The target was a Sel1 repeat family protein from Paenibacillus.

Target sequence: MNNDLEQIAERLESRQTLQALMPKKAWDADLDGRIAKLPPSARPAHIALKAGLHLLNESLAASHSYSQEIEDDPTGCYWHGIMHRMEGDFSNANYWFHIAGSHPAMQKLQDRAADWVRNSTILNDVPDGAVRDGLAAIARQTRWNPSAFTSLVSLQESGKISEETRSALEYVQHLELTELFSHTRHAARDWME

Starting minibinder sequence: GFEGLSEEEQQRFKDVLARMKHPTDADKKAFGDFLSEMALLDVALEEAERAEAPQAELDAIKARMHEALERFLARMRELAQ

All structures and outcomes described here were computed, not measured, and remain plausible but untested predictions.

The first candidate made the binder substitution Glu47→Asn, in helix 2, and came out level with the starting design in the prediction. Glu47 had no steady partner, whereas the asparagine formed a hydrogen bond to the target's Arg140. That added bond brought no evident advantage, so the starting design remained the incumbent, the best design so far.

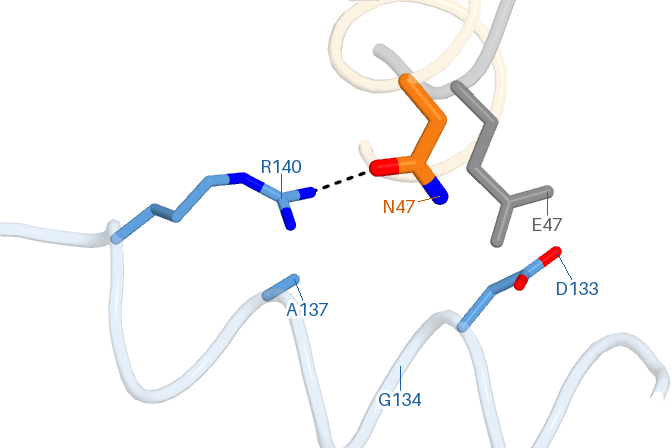
Glu47→Asn, with the old side chain in gray, the new one in orange, and target residues including Ala137 and Arg140 in blue. Dashes in these pictures mark polar contacts in a single prediction; the description keeps to bonds found in a majority of the models.

Leu17→Tyr in helix 1 and Phe31→Trp in helix 2, made together, came out behind. Leu17 had made no lasting contact, while Phe31 had rested against the target's Tyr95 and His98. With both enlarged, the binder could not be placed on the target with confidence. The extra bulk may have been hard to accommodate, but neither substitution could be blamed alone.

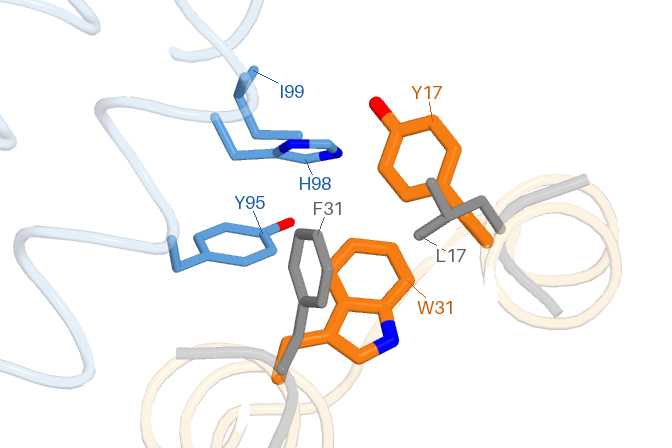
Leu17→Tyr and Phe31→Trp, with the target's Tyr95, His98 and Ile99.

Ala39→Gln, in helix 2, also fell behind the incumbent. The alanine's methyl group had sat against the target's Ser147, and the glutamine version had no reliable binding arrangement. A long polar side chain probably needed more room than this spot offered.

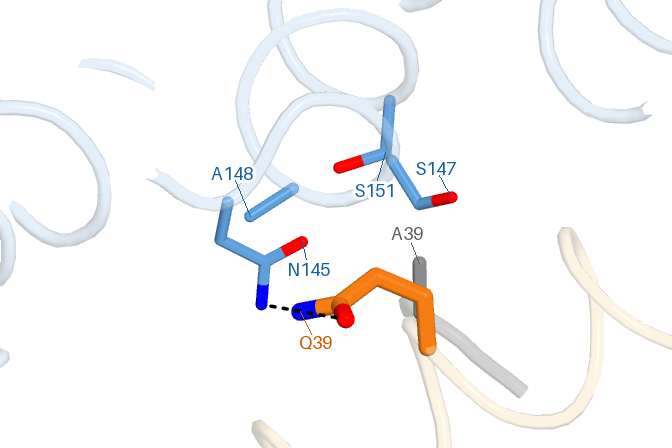
Ala39→Gln, with the target's Asn145, Ser147, Ala148 and Ser151.

The prediction put Pro23→Leu, in the loop between helices 1 and 2, behind as well. Proline had leaned on the target's Tyr95, and with leucine the binder's placement became uncertain. Both are nonpolar, but proline also restricts the backbone, so the loop may have depended on that stiffness.

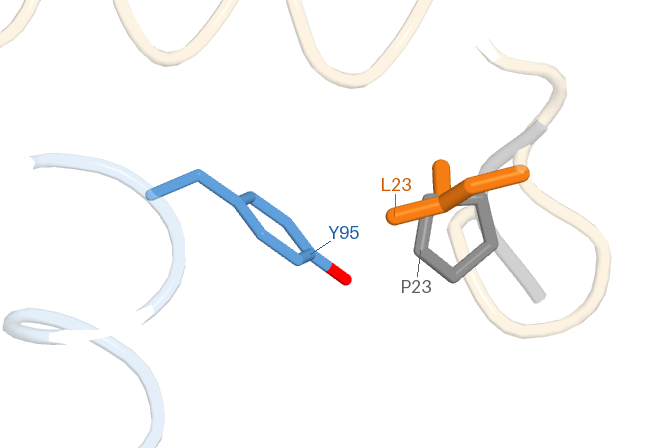
Pro23→Leu, with the target's Tyr95.

Ser36→Gly, in helix 2, came out far ahead and became the incumbent. Serine had formed a hydrogen bond to the target's Asn94, whereas glycine only grazed the target's Asn94, Ser147 and Ser151. The gains appeared around it: binder Lys29 met target Ser91, the backbone of binder Gly32 hydrogen-bonded to target Asn94, and binder Ala39 reached target Ala148. Glycine usually costs a helix some stability, but here removing the side chain seemed to let the helix settle closer, which would have outweighed the lost bond.

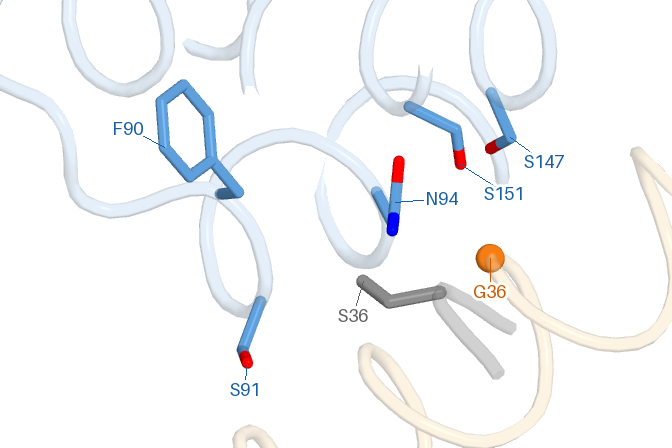
Ser36→Gly, with the target's Phe90, Ser91, Asn94, Ser147 and Ser151.

With Gly36 carried forward, the neighboring Leu35→Ile left the prediction essentially unchanged. Leucine had lain against the target's Asn94 and His98, and isoleucine kept only Asn94. Binder Glu47 also lost a contact with target Ala137. These losses appeared to cost little, but the candidate was not adopted.

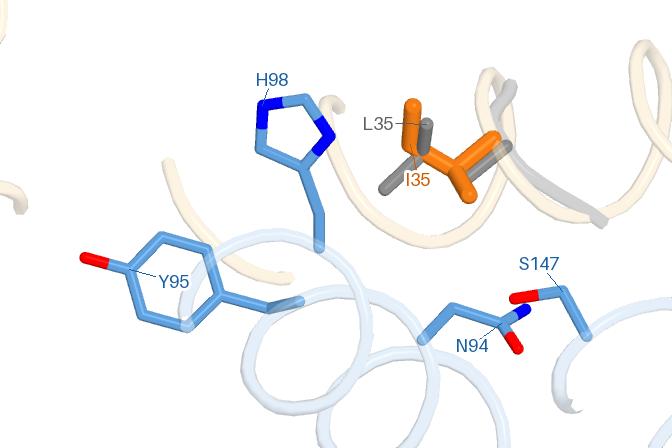
Leu35→Ile, with the target's Asn94, Tyr95, His98 and Ser147.

A candidate combining Lys28→Ile and Gly36→Asn, both in helix 2, came out far behind. Isoleucine kept the lysine's contact with the target's Tyr95, while the asparagine brushed the target's Phe90, Ser91 and Asn94. The binder shifted, gave up the contacts that Lys29, Gly32 and Ala39 had gained, and brought its Glu47 near the target's Asp133, another negative charge. The pattern cast suspicion on position 36, although this pair alone could not separate the two effects.

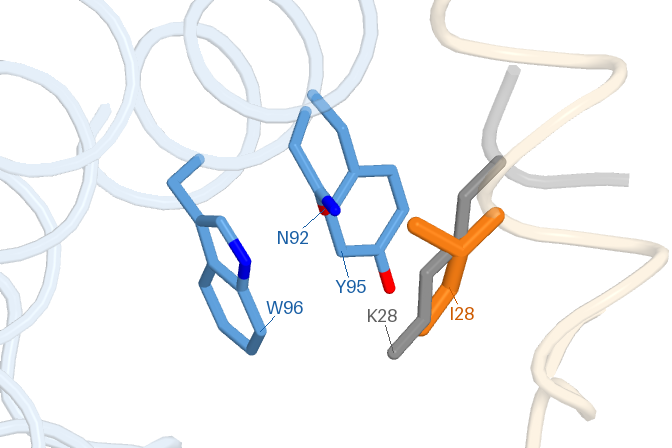
Lys28→Ile, with the target's Asn92, Tyr95 and Trp96.

Phe31→Asn finished behind the incumbent. The asparagine still met the target's Tyr95 but no longer its His98. Binder Phe13 and Leu17 picked up contacts with that histidine, while binder Glu47 parted from target Ala137. A polar amide may have been a poor match beside the target's rings, since shielding it from water is costly unless it finds hydrogen-bond partners.

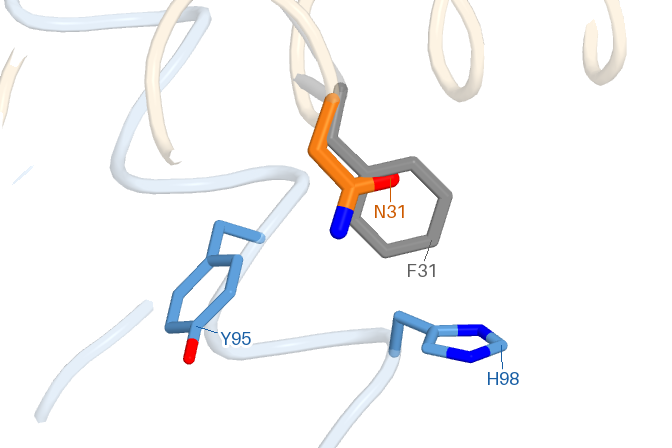
Phe31→Asn, with the target's Tyr95 and His98.

Gly36→Asn on its own came out far behind in the prediction. The asparagine again skimmed the target's Phe90, Ser91 and Asn94. The binder again shifted, lost the same contacts at Lys29, Gly32 and Ala39, and placed its Glu47 near the target's Asp133. This substitution was therefore enough to do the damage without Lys28→Ile. With both serine and asparagine far behind glycine, the likeliest reading was that position 36 had little room for a side chain.

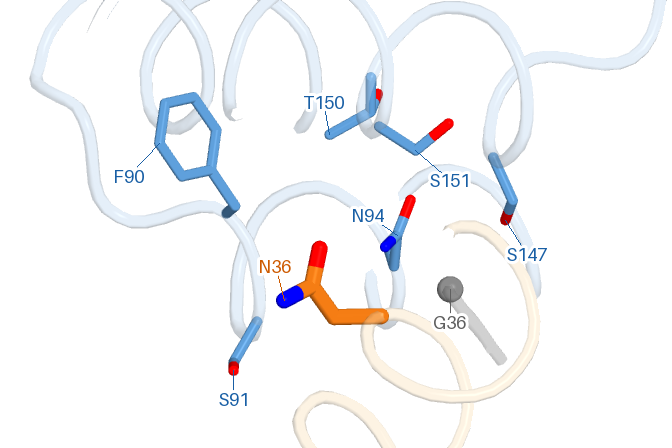
Gly36→Asn, with target residues including Phe90, Ser91, Asn94 and Ser151.

Asp33→Thr, in helix 2, came out about even, and the incumbent stood. The aspartate's hydrogen bond to the target's Ser91 gave way to a glancing touch, and binder Lys29 lost its contact with the same serine. These interactions apparently contributed little, or something else compensated for them.

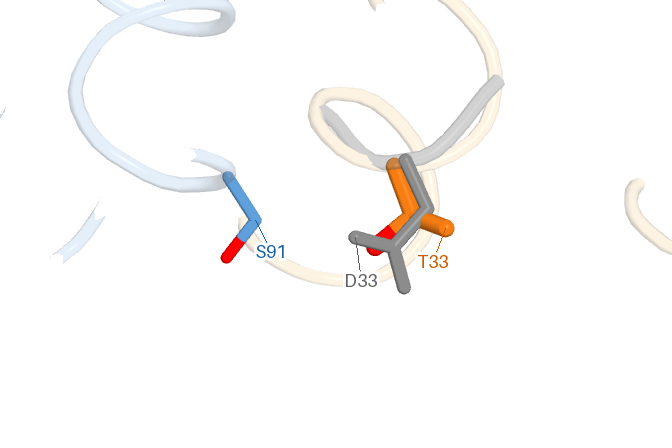
Asp33→Thr, with the target's Ser91.

Pairing Leu35→Ile with Leu40→Val in helix 2 put the next candidate ahead, and both substitutions were carried forward. Ile35 this time retained the leucine's contacts with the target's Asn94 and His98. Leu40 had pressed against the target's Ser151, which the shorter valine scarcely reached. Because Leu35→Ile alone had made no difference, the gain pointed to Val40, by itself or in concert with Ile35. Position 40 lies one helical turn from Gly36, so trimming it may have eased the fit of the same face.

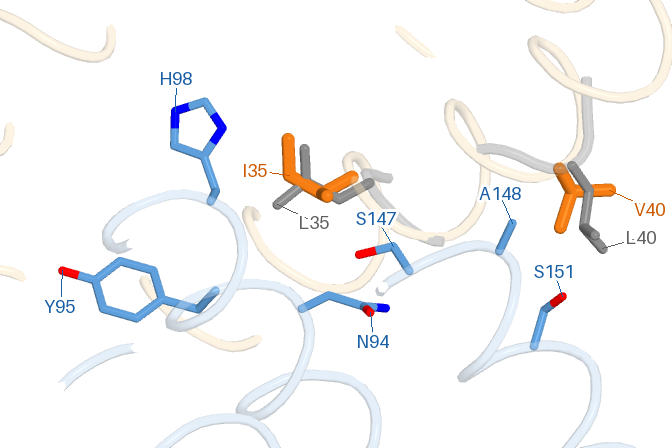
Leu35→Ile and Leu40→Val, with target residues including Asn94, His98 and Ser151.

Leu17→Met came out neither ahead of nor behind the new incumbent and was set aside. Leucine had only lightly touched the target's His98, and methionine made no persistent contact. Exchanging similar nonpolar side chains at the margin of the interface seemed to matter little.

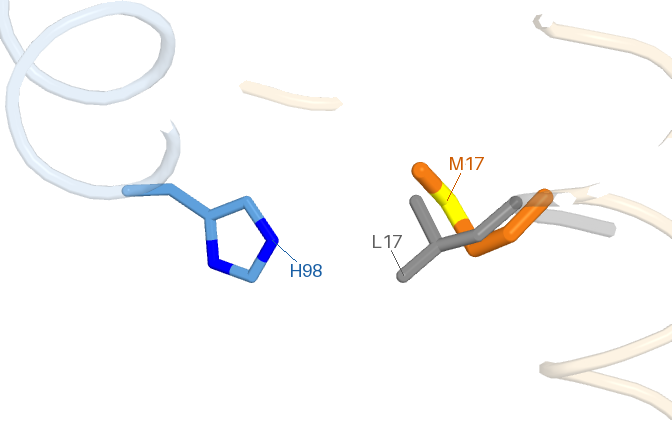
Leu17→Met, with the target's His98.

The prediction for Arg50→Tyr, in helix 2, was roughly a tie, so arginine stayed. It had lain against the target's Arg140 and hydrogen-bonded to that residue's backbone, at the price of bringing two positive charges together. Tyrosine kept the packing but shed both the bond and the repulsion, changes that may have canceled out.

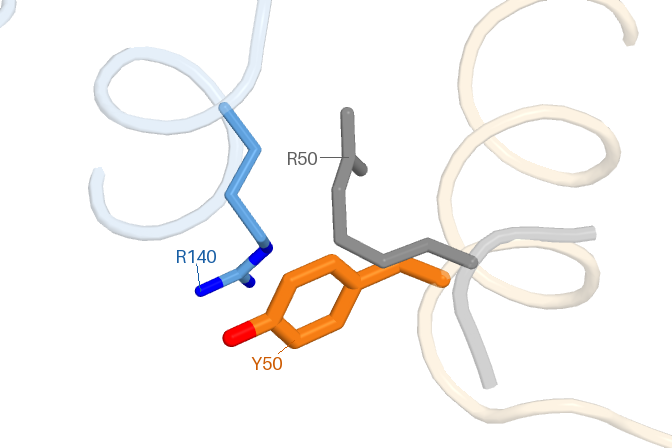
Arg50→Tyr, with the target's Arg140.

Glu46→Asp, also in helix 2, ran level with the incumbent and was not kept. Neither side chain engaged the target steadily, so shortening it while preserving the negative charge presumably changed little at the interface.

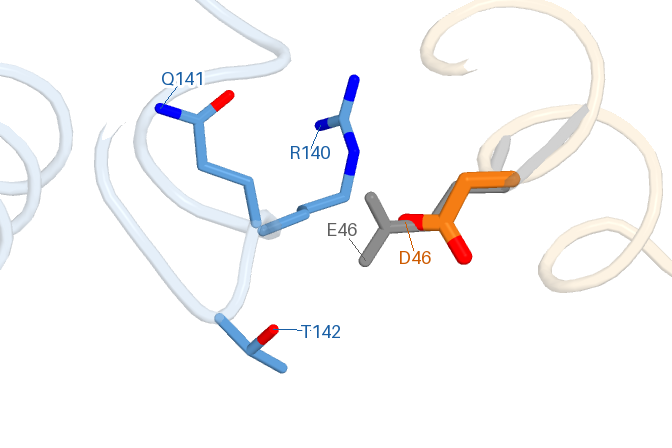
Glu46→Asp, with the target's Arg140, Gln141 and Thr142.

Phe31→Val came out ahead in the prediction and became the incumbent. Phenylalanine had contacted the target's Tyr95 and His98, while valine touched only Tyr95. Asparagine had kept that same contact on an earlier incumbent yet fallen behind, so the contacts alone did not explain the gain. A preference for a compact, nonpolar side chain would fit both results, as well as the setback of the pair containing tryptophan.

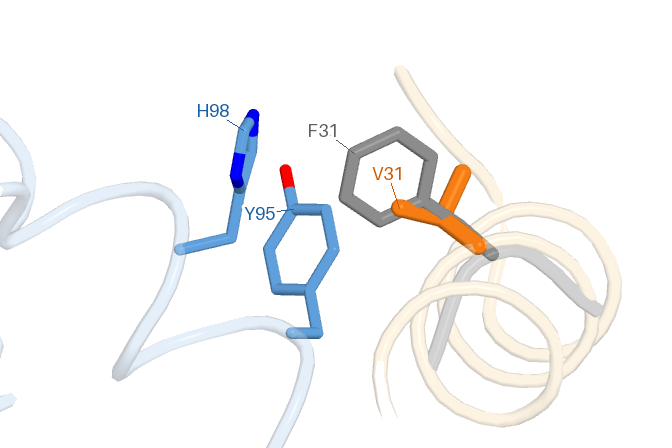
Phe31→Val, with the target's Tyr95 and His98.

Phe13→Gln in helix 1, together with Arg50→Asp, came out behind. The incumbent's Phe13 had rested on the target's His98, and glutamine held no steady contact. Aspartate removed the repulsion with the target's Arg140 but hardly reached it, so the opposite charge yielded no salt bridge. Either loss of packing could have been responsible.

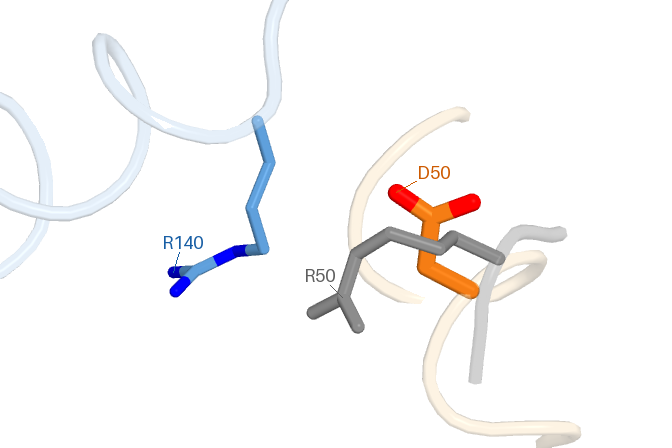
Arg50→Asp, with the target's Arg140.

The combination of Phe13→Ser and Asp33→Asn likewise landed behind the incumbent. Serine lost the ring's contact with the target's His98, whereas asparagine preserved the hydrogen bond to the target's Ser91. Both candidates that made position 13 polar had now fallen behind, which suggested that the phenylalanine was useful, though it was never replaced alone.

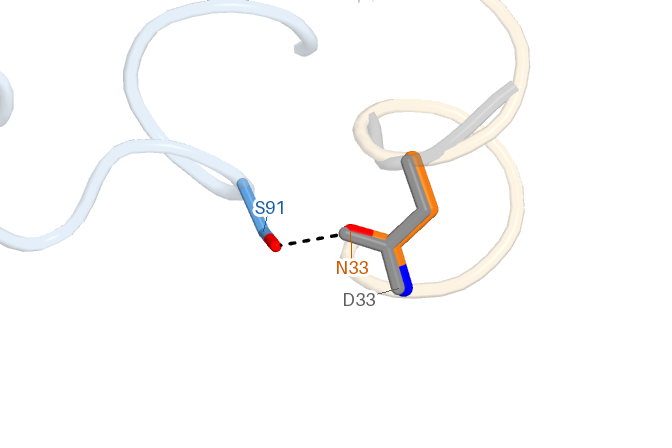
Asp33→Asn, with the target's Ser91.

Lys29→Arg with Arg50→Phe, both in helix 2, came out on a par with the incumbent and did not replace it. Arg29 met the target's Ser91 as lysine had, and Phe50 lay against the target's Arg140 without the clash of charges. As with tyrosine, relieving that repulsion brought no visible benefit.

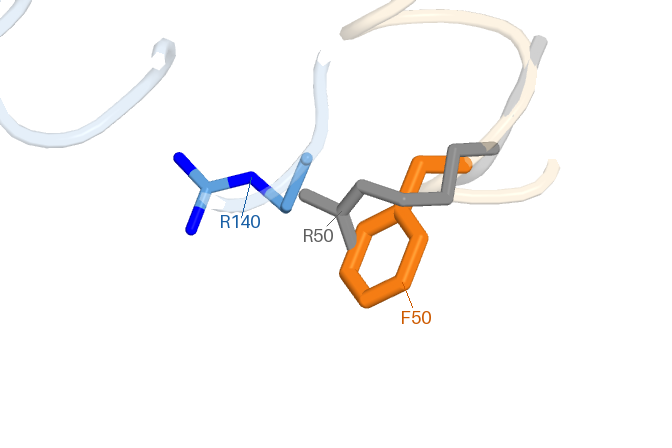
Arg50→Phe, with the target's Arg140.

The best design overall carried Phe31→Val, Leu35→Ile, Ser36→Gly and Leu40→Val. It came out far ahead of the start in the prediction, with a confidently modeled interface.

Final sequence: GFEGLSEEEQQRFKDVLARMKHPTDADKKAVGDFIGEMAVLDVALEEAERAEAPQAELDAIKARMHEALERFLARMRELAQ

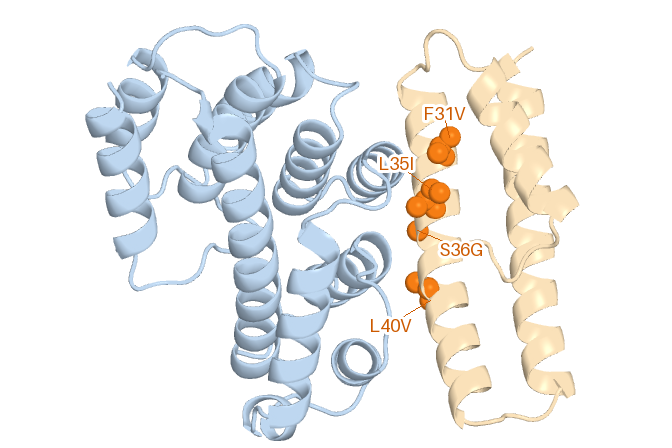
The whole final complex, with the target in pale blue, the binder in pale orange, and side chains that differ from the start as orange spheres.

For this target, the predictions favored a binder whose helix 2 presented small side chains to the target's Asn94, Ser147, Ala148 and Ser151. Glycine at binder position 36 mattered most, accompanied by alanine at 39 and valine at 40, the latter tested only with isoleucine at 35. Around the target's Tyr95 and His98, they favored nonpolar packing from binder Val31, Ile35 and probably Phe13, with Lys28 lying along the tyrosine and Pro23 retained in the loop.

The flanks appeared more tolerant. Binder Lys29 and Asp33 met the target's Ser91, binder Glu47 touched target Ala137 and formed a salt bridge with target Arg140, and binder position 50 accepted arginine or an aromatic ring against that same residue. The changes to avoid, by these predictions, were serine or asparagine at 36, glutamine at 39, asparagine at 31 and leucine at 23. Paired substitutions also cautioned, less firmly, against larger rings at 17 and 31 and polar residues at 13. Throughout, a close fit appeared to count for more than any single side-chain hydrogen bond.